Nanobody substitutions against a DUF3572 domain-containing protein

The surface this nanobody covers is mostly helical, a patch of leucines and alanines with a proline and several charged side chains among them. It belongs to the target, a DUF3572 domain-containing protein from Alphaproteobacteria. All structures and binding effects here are computed rather than measured, so they may be mistaken.

Target sequence: MAKREPEPGLQDAETVGLAALAFLAEDAPRLGRFLALTGIGPDQLRSAADAPETLLAVLDHLLGDESLLLVFASTRGIRPETLVPAREALARTLGSETVHE

Starting nanobody: EVQLVESGGGTVQPGGSLRLSCEVSGTNFIIIIMGWDRQAPGKQRELVATIINVDRTKYADSVKGRFAISRDKDKNTVYLEMNNLKPEDTAVYYCDVLYINRGTGVLGDSWGQGTQVTVSS

Predicted structure:
Amino acid sequence: MAKREPEPGLQDAETVGLAALAFLAEDAPRLGRFLALTGIGPDQLRSAADAPETLLAVLDHLLGDESLLLVFASTRGIRPETLVPAREALARTLGSETVHE
Amino acid sequence: EVQLVESGGGTVQPGGSLRLSCEVSGTNFIIIIMGWDRQAPGKQRELVATIINVDRTKYADSVKGRFAISRDKDKNTVYLEMNNLKPEDTAVYYCDVLYINRGTGVLGDSWGQGTQVTVSS
Repeated sequence: MAKREPEPGLQDAETVGLAALAFLAEDAPRLGRFLALTGIGPDQLRSAADAPETLLAVLDHLLGDESLLLVFASTRGIRPETLVPAREALARTLGSETVHE
Repeated sequence: EVQLVESGGGTVQPGGSLRLSCEVSGTNFIIIIMGWDRQAPGKQRELVATIINVDRTKYADSVKGRFAISRDKDKNTVYLEMNNLKPEDTAVYYCDVLYINRGTGVLGDSWGQGTQVTVSS
């Protein structure tokens, strides 16, 4: 029997990741805490804000903070459980890139 | 999608000071990074200063200790305070912004038209 709702593709995962980054950027304390915890600096954001590793870090930050995750999800009208498949899609992309040796 | 308006350029003597301003306007955007680049005649464009949020800054080595970038988050305005100016600081200075369009979720990157800074005796 065919499944009715496929897993999100990379494009959908990138969209969710950028929405999450925008959500953090709207609030200086939230963005500041994210940057401090991940060590992400200005160069990485300037050159690679939409890169899978950056967006994966954003989604992992939300998934590790349930109250923040619920605020994000309600603000964007997104079900919180859709973030795990999005995170997994980004992680698969990083696996492919690191195999190029 | 966004508009950048730069001001504050001009001519000063060595050792002088200038304050550049850039106002970012438009609808439905969230600013991630603001900054300043410059291009001197016959040279490549170079990063001068960037700011993330209101307190995470980075400067080119050639301007550290002399220039200060700051941001007024309420007005979407970024400033570059330039002190102890030297002839090698002569360039066109460009404001830049990295942002996300809230409606489309698309990442955008924009520059202004530039403002001339001339340091000469």

At the outset, the nanobody's CDR1 loop reaches target Ala22, Ala25, Glu26, Leu45 and Arg46. CDR2 lies over the area around target Leu35 and Pro42, while CDR3 spans from target Leu18 to Ala49 and Asp50. Substitutions are always in the binder. Each mutant is made from and compared with the parent, meaning the best design so far, and only an improvement replaces that parent.

Thr50Leu + Leu98Phe is predicted to be harmful. In the parent, Thr50 of CDR2 grazes target Pro42, and Leu98 of CDR3 rests against target Arg46. The mutant cannot be placed reliably on the target, so there are no new contacts to read. Both side chains grow, which makes crowding plausible, but either could be responsible.

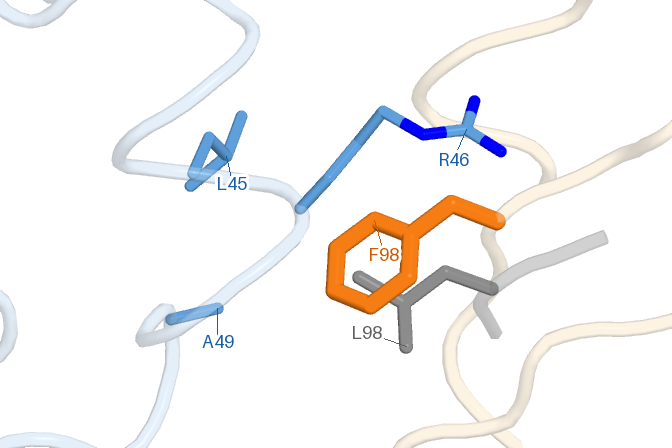
Binder Leu98Phe, with the old side chain in gray, the new one in orange, and target Leu45, Arg46 and Ala49 in blue. These views use one predicted model apiece and draw its polar contacts as dashes; some don't hold up in repeat predictions, and the text doesn't count them.

Asp109Glu, in CDR3, is predicted to be helpful and becomes part of the parent. The aspartate only brushes target Arg46, and the glutamate makes no consistent target contact in this model. A longer acidic side chain might approach the arginine more easily, but the contacts do not explain the gain.

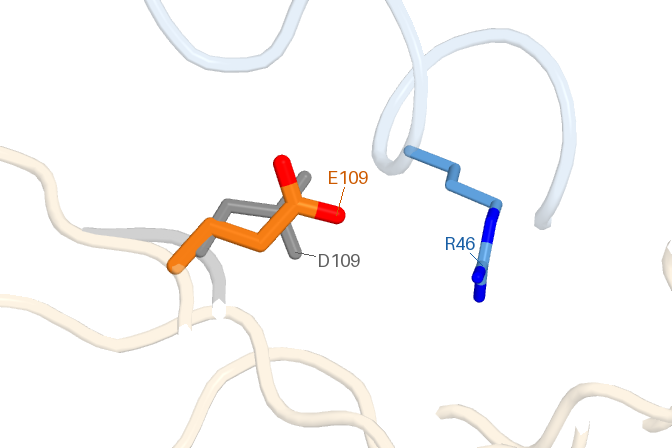
Binder Asp109Glu with target Arg46.

Lys58Tyr + Gly105Asp is predicted to be very helpful, and both substitutions carry forward. In CDR2, Tyr58 keeps the lysine's packing against target Pro42 but gives up its salt bridge to target Asp43. In CDR3, Gly105 hardly reaches target Leu18, whereas Asp105 lies against target Thr15 and Ala19 and pairs with target Arg76. Binder Ile32 loses its packing with target Leu21. The new charge pair is an appealing explanation, although neither substitution is tested alone.

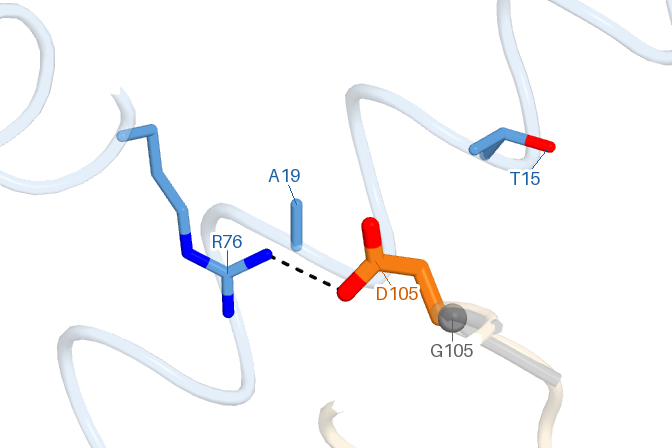
Binder Gly105Asp with target Thr15, Ala19 and Arg76.

For Ile33Leu + Tyr58Phe, the predicted effect is harmless, with no gain to keep. Leu33 in CDR1 meets target Leu45 and Arg46 as the isoleucine does, and binder Phe58 still covers target Pro42. Binder Ile32 regains target Leu21. Aromatic rings often stack well on proline, and the tyrosine hydroxyl seems dispensable here.

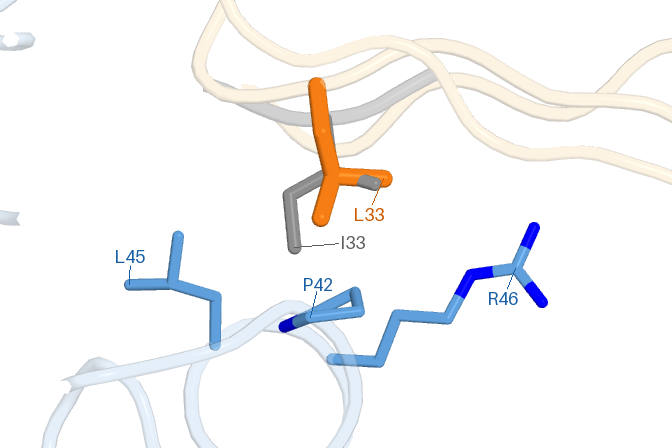
Binder Ile33Leu with target Pro42, Leu45 and Arg46.

Thr104Val is predicted to be harmless, and the parent stays. This CDR3 threonine only skims target Thr15, and the similarly shaped valine finds no lasting partner. Elsewhere, binder Ile32 picks up target Leu21, while framework Asp37 loses its salt bridge to target Arg46. Position 104 appears peripheral.

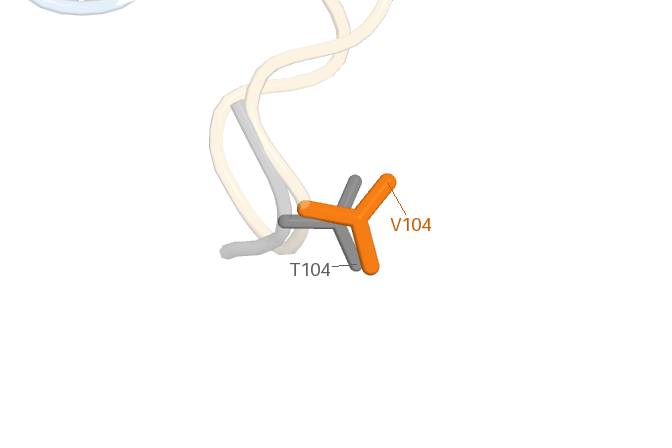
Binder Thr104Val, with no target residue near enough to draw.

The prediction for Ile32Tyr is that it is very harmful. The CDR1 isoleucine lightly touches target Leu21 and Ala25, while the tyrosine reaches over to target Ala49. Binder Leu98 gains contact with target Arg46, but binder Ile100 loses target Leu18. The bulky ring may disturb how neighboring CDR3 sits, so a lightly engaged position need not have room to spare.

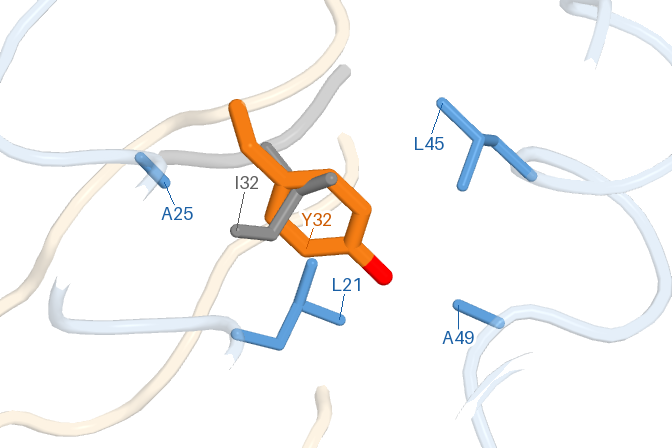
Binder Ile32Tyr with target Leu21, Ala25, Leu45 and Ala49.

Leu107Tyr, in CDR3, is predicted to be very harmful. The leucine fits against target Leu18, Ala49 and Asp50. The tyrosine retains Leu18 and Ala49 but loses Asp50, and binder Asp96 adds packing against target Arg46. That is a modest contact change for so large an effect, and it suggests that leucine's size and shape suit the site better than a flat ring.

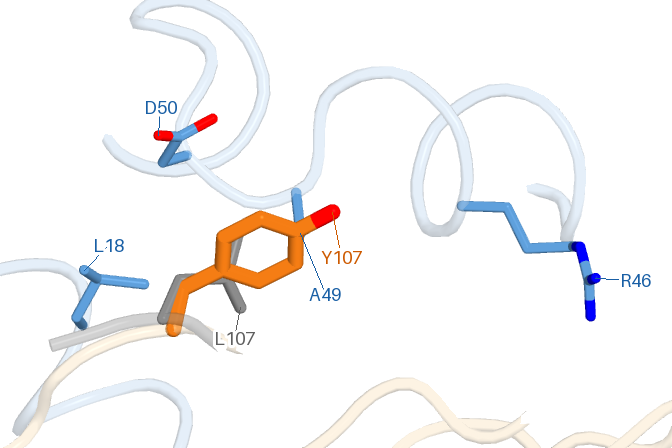
Binder Leu107Tyr with target Leu18, Arg46, Ala49 and Asp50.

Taken together, Ile32Tyr + Ile52Tyr is predicted to be very harmful. The parent's Ile52, in CDR2, nestles among target Leu35, Pro42 and Leu45, but the mutant yields no trustworthy binding arrangement. A tyrosine might overfill that hydrophobic spot. However, Ile32Tyr alone already carries a large penalty, so the effect of Ile52Tyr remains unknown.

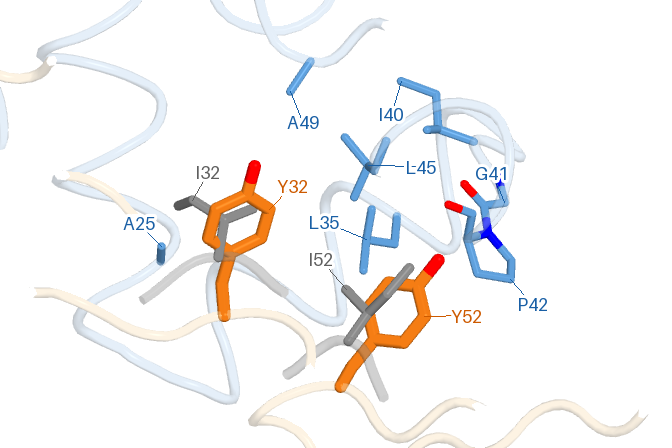
Binder Ile32Tyr + Ile52Tyr with target residues including Ala25, Leu35, Pro42, Leu45 and Ala49.

Ile31Asn comes out as harmful in the prediction. Either side chain at this CDR1 position makes only glancing contact with target Ala25. Binder Thr50 loses a hydrogen bond to target Arg46, and binder Asn53 loses target Leu31. Meanwhile, binder Tyr58 gains target Asp43, and binder Glu109 forms a salt bridge with target Arg46. The cost may be indirect, perhaps through the shape of the loop.

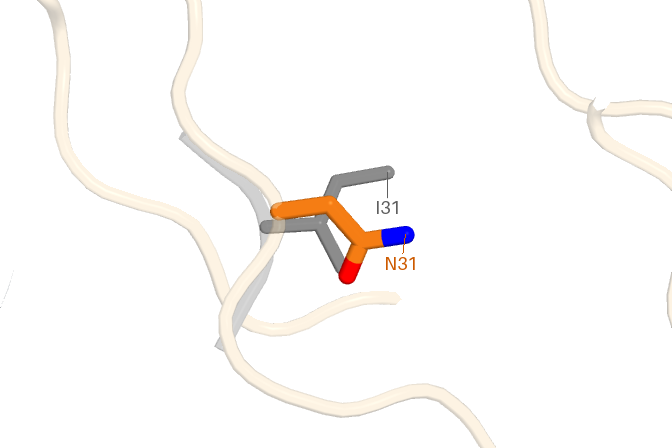
Binder Ile31Asn, with no target residue within drawing range.

Ile33Met + Asn53Ser is predicted to be helpful, making this mutant the new parent. Binder Met33 keeps target Leu45 and Arg46 and also reaches Pro42. In CDR2, Ser53 gives up the asparagine's hydrogen bond to the backbone of target Ala28 and only grazes Ala28 and Leu31. Binder Leu98 gains target Leu45, and target Arg46 gains a salt bridge with binder Glu109 while losing its hydrogen bond with binder Thr50. Flexible methionine may fill the hydrophobic surface better, though its share cannot be separated from the serine's.

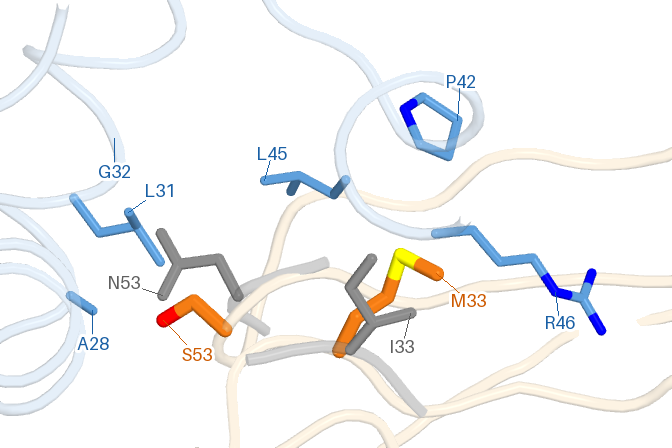
Binder Ile33Met + Asn53Ser with target Ala28, Leu31, Gly32, Pro42, Leu45 and Arg46.

Ser53Ala is predicted to be harmless and is not retained. The alanine settles against target Ala28, which the serine scarcely touches, and binder Arg56 gains a hydrogen bond to the backbone of target Gly32. The serine hydroxyl apparently contributes little.

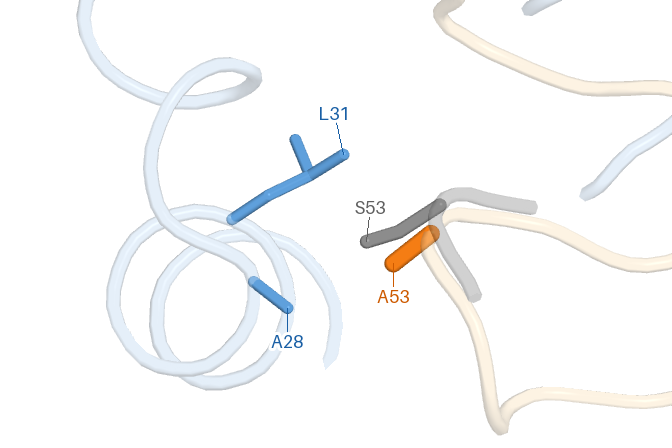
Binder Ser53Ala with target Ala28 and Leu31.

With Ser53Glu + Leu107Ser, the predicted effect is very harmful. Binder Glu53 adds packing against target Ala28 and Leu31 and a hydrogen bond to the Gly32 backbone. Binder Ser107, however, hardly reaches target Leu18, Ala49 and Asp50. Binder Leu98 gains target Ala49, while binder Ile52 and Arg56 lose target Leu45 and Leu35, respectively. Removing leucine's hydrophobic bulk is a likely cost, but the glutamate may also unsettle CDR2.

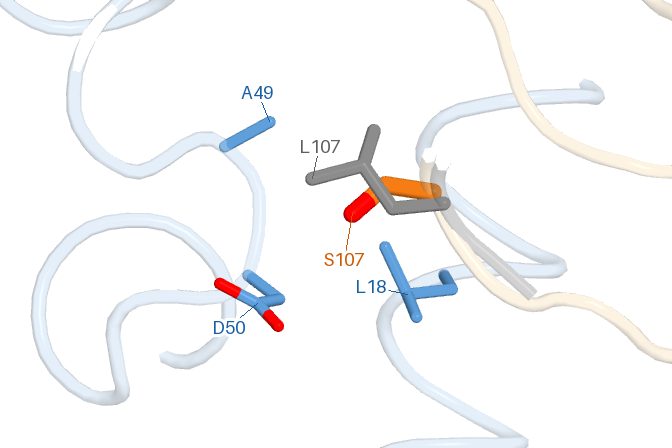
Binder Leu107Ser with target Leu18, Ala49 and Asp50.

Ile30Val + Val54Ala is predicted to be harmless, leaving the parent in place. Val30 in CDR1 covers target Ala22, Ala25 and Glu26 just as isoleucine does. In CDR2, Ala54 loses only the valine's faint contact with target Ala28, and Ile52 gains target Leu31. The trimming is probably tolerated because the existing packing survives.

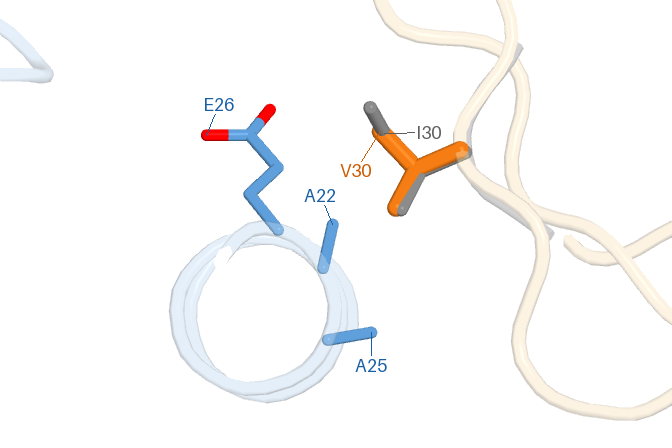
Binder Ile30Val with target Ala22, Ala25 and Glu26.

The pair Ser53Asp + Asp105Met is predicted to be harmful. Binder Asp53 sits more closely against target Ala28 than serine does. Binder Met105 keeps target Thr15 and Ala19 and adds Ala22, but it cannot form the salt bridge to target Arg76. This fits the idea that charge matters more than extra packing at position 105, although Asp53 could share the blame.

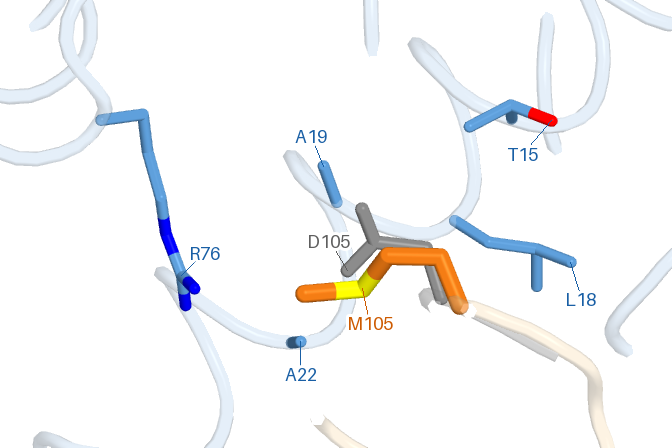
Binder Asp105Met with target Thr15, Leu18, Ala19, Ala22 and Arg76.

Ile52Val + Glu109Val is harmful, according to the prediction. Binder Val52 still meets target Leu35 and Leu45 but falls short of Pro42. Binder Val109 loses the glutamate's salt bridge to target Arg46, and binder Asp105 slips off target Thr15. Hydrophobic packing and a charge pair disappear together, so either loss could matter.

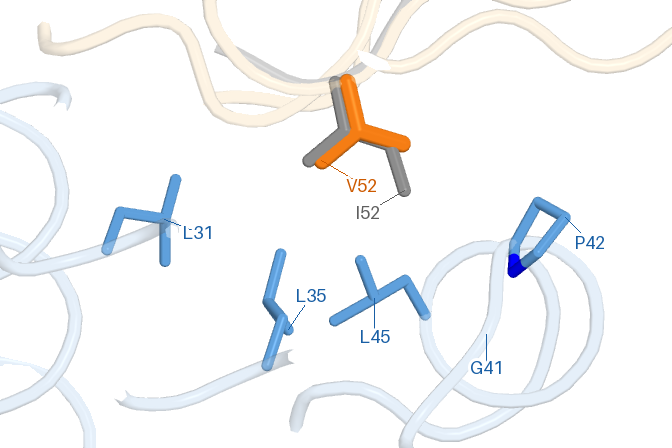
Binder Ile52Val with target Leu31, Leu35, Gly41, Pro42 and Leu45.

Ile52Leu + Val106Ser is predicted to be harmful. Binder Leu52 only skims target Leu35, Pro42 and Leu45, where isoleucine fits closely. In CDR3, Ser106 remains as marginal to target Leu18 as the valine. Binder Val54 gains target Ala28 and Leu31, while binder Arg56 loses target Leu35. The contacts point toward the branching of residue 52, though the serine could affect its own loop.

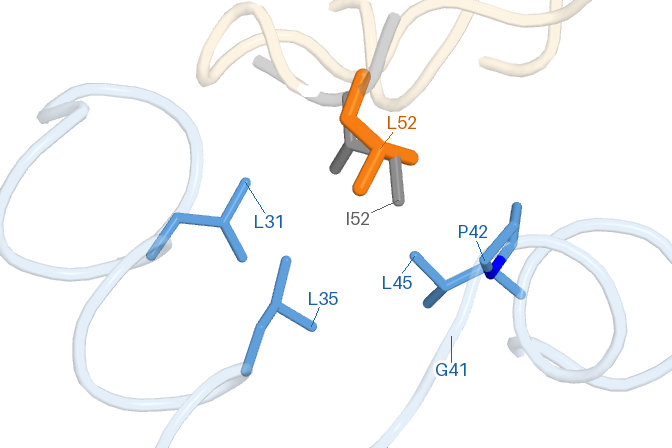
Binder Ile52Leu with target Leu31, Leu35, Gly41, Pro42 and Leu45.

For Ile100His, in CDR3, the predicted result is very harmful. Isoleucine lies on target Leu18, Leu21 and Ala22. Histidine trades Leu21 for target Ala19, which binder Asp105 no longer packs against. New contacts from binder Ile52 to target Leu31 and binder Ser53 to target Ala28 do not compensate. A flat, polar ring probably matches this nonpolar helix face poorly in both shape and chemistry.

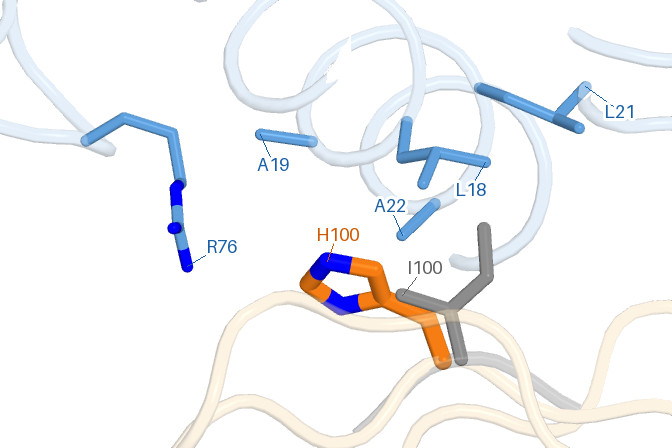
Binder Ile100His with target Leu18, Ala19, Leu21, Ala22 and Arg76.

Ser53Asp + Ile100Leu is predicted to be very harmful. Binder Asp53 rests on target Ala28, and binder Leu100 keeps target Leu21 and Ala22 but loses Leu18, which binder Asp105 picks up. In CDR2, Ile52 exchanges target Pro42 and Leu45 for Leu31, and Arg56 loses target Leu35. Hydrophobicity alone may be insufficient at position 100, but Asp53 is never tested alone and could contribute.

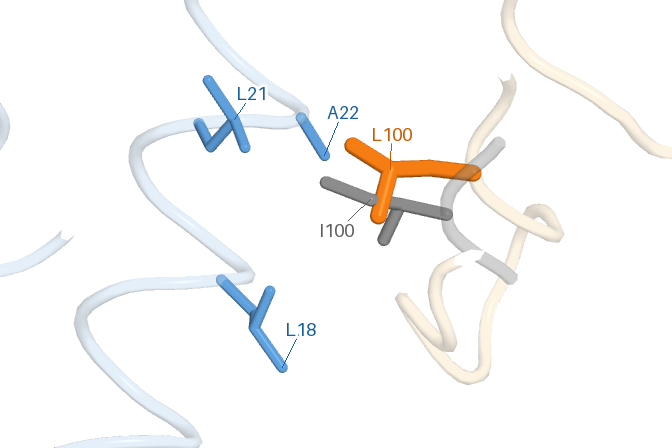
Binder Ile100Leu with target Leu18, Leu21 and Ala22.

Asp96Gln, in CDR3, is predicted to be harmless, and the parent is kept. The aspartate's salt bridge to target Arg46 gives way to a passing touch. Binder Asp37 and Glu109 also pair with that arginine in the parent, which may make this acid redundant.

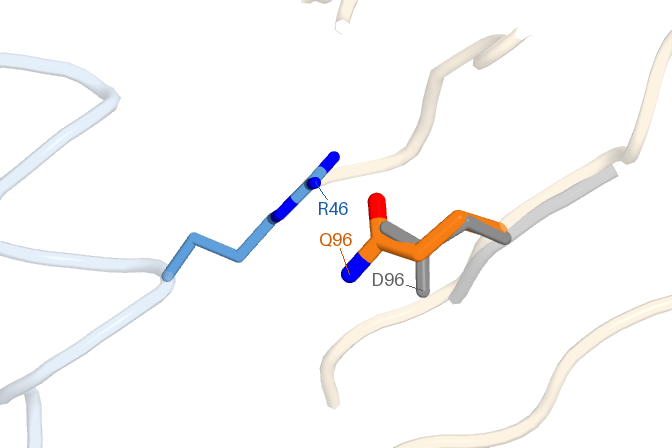
Binder Asp96Gln with target Arg46.

The best design overall is Ile33Met + Asn53Ser + Lys58Tyr + Gly105Asp + Asp109Glu. It is predicted to bind far better than the starting nanobody, and its interface is modelled with confidence.

Final sequence: EVQLVESGGGTVQPGGSLRLSCEVSGTNFIIIMMGWDRQAPGKQRELVATIISVDRTYYADSVKGRFAISRDKDKNTVYLEMNNLKPEDTAVYYCDVLYINRGTDVLGESWGQGTQVTVSS

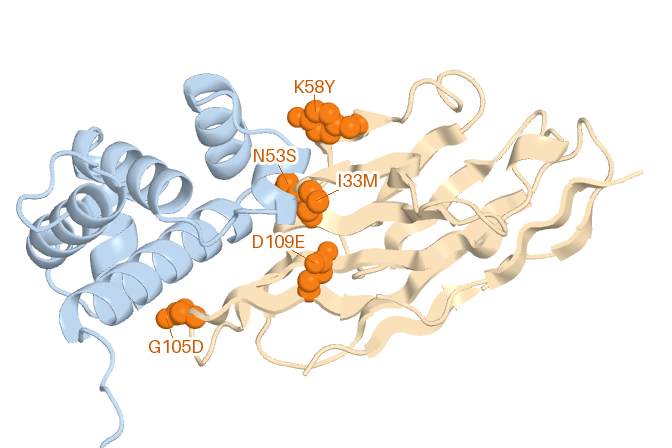
The whole final complex, with the target in pale blue, the binder in pale orange and the side chains that differ from the start as orange spheres.

The predictions favor a binder that covers this target's nonpolar surface with closely fitted aliphatic side chains. Binder Ile100 sits on target Leu18, Leu21 and Ala22, binder Leu107 on target Leu18, Ala49 and Asp50, and binder Ile52 on target Leu35, Pro42 and Leu45. Single substitutions support the first two positions, while the case for Ile52 rests on double mutants. Around them, the favored binder has methionine at 33, tyrosine or phenylalanine at 58, isoleucine or valine at 30, and a small serine or alanine at 53.

The predictions also favor acids facing the target's arginines, with binder Asp105 at target Arg76 and binder Glu109 joining Asp37 and the replaceable Asp96 at target Arg46. Binder Arg102 pairs with target Glu26, though it is never varied. The clearest things to avoid in the binder are tyrosine at 32 or 107, histidine at 100 and, less severely, asparagine at 31. With less certainty, the predictions also disfavor an acid at 53, serine at 107, removing the charge at 105 or 109, and even conservative replacements for the isoleucines at 52 and 100.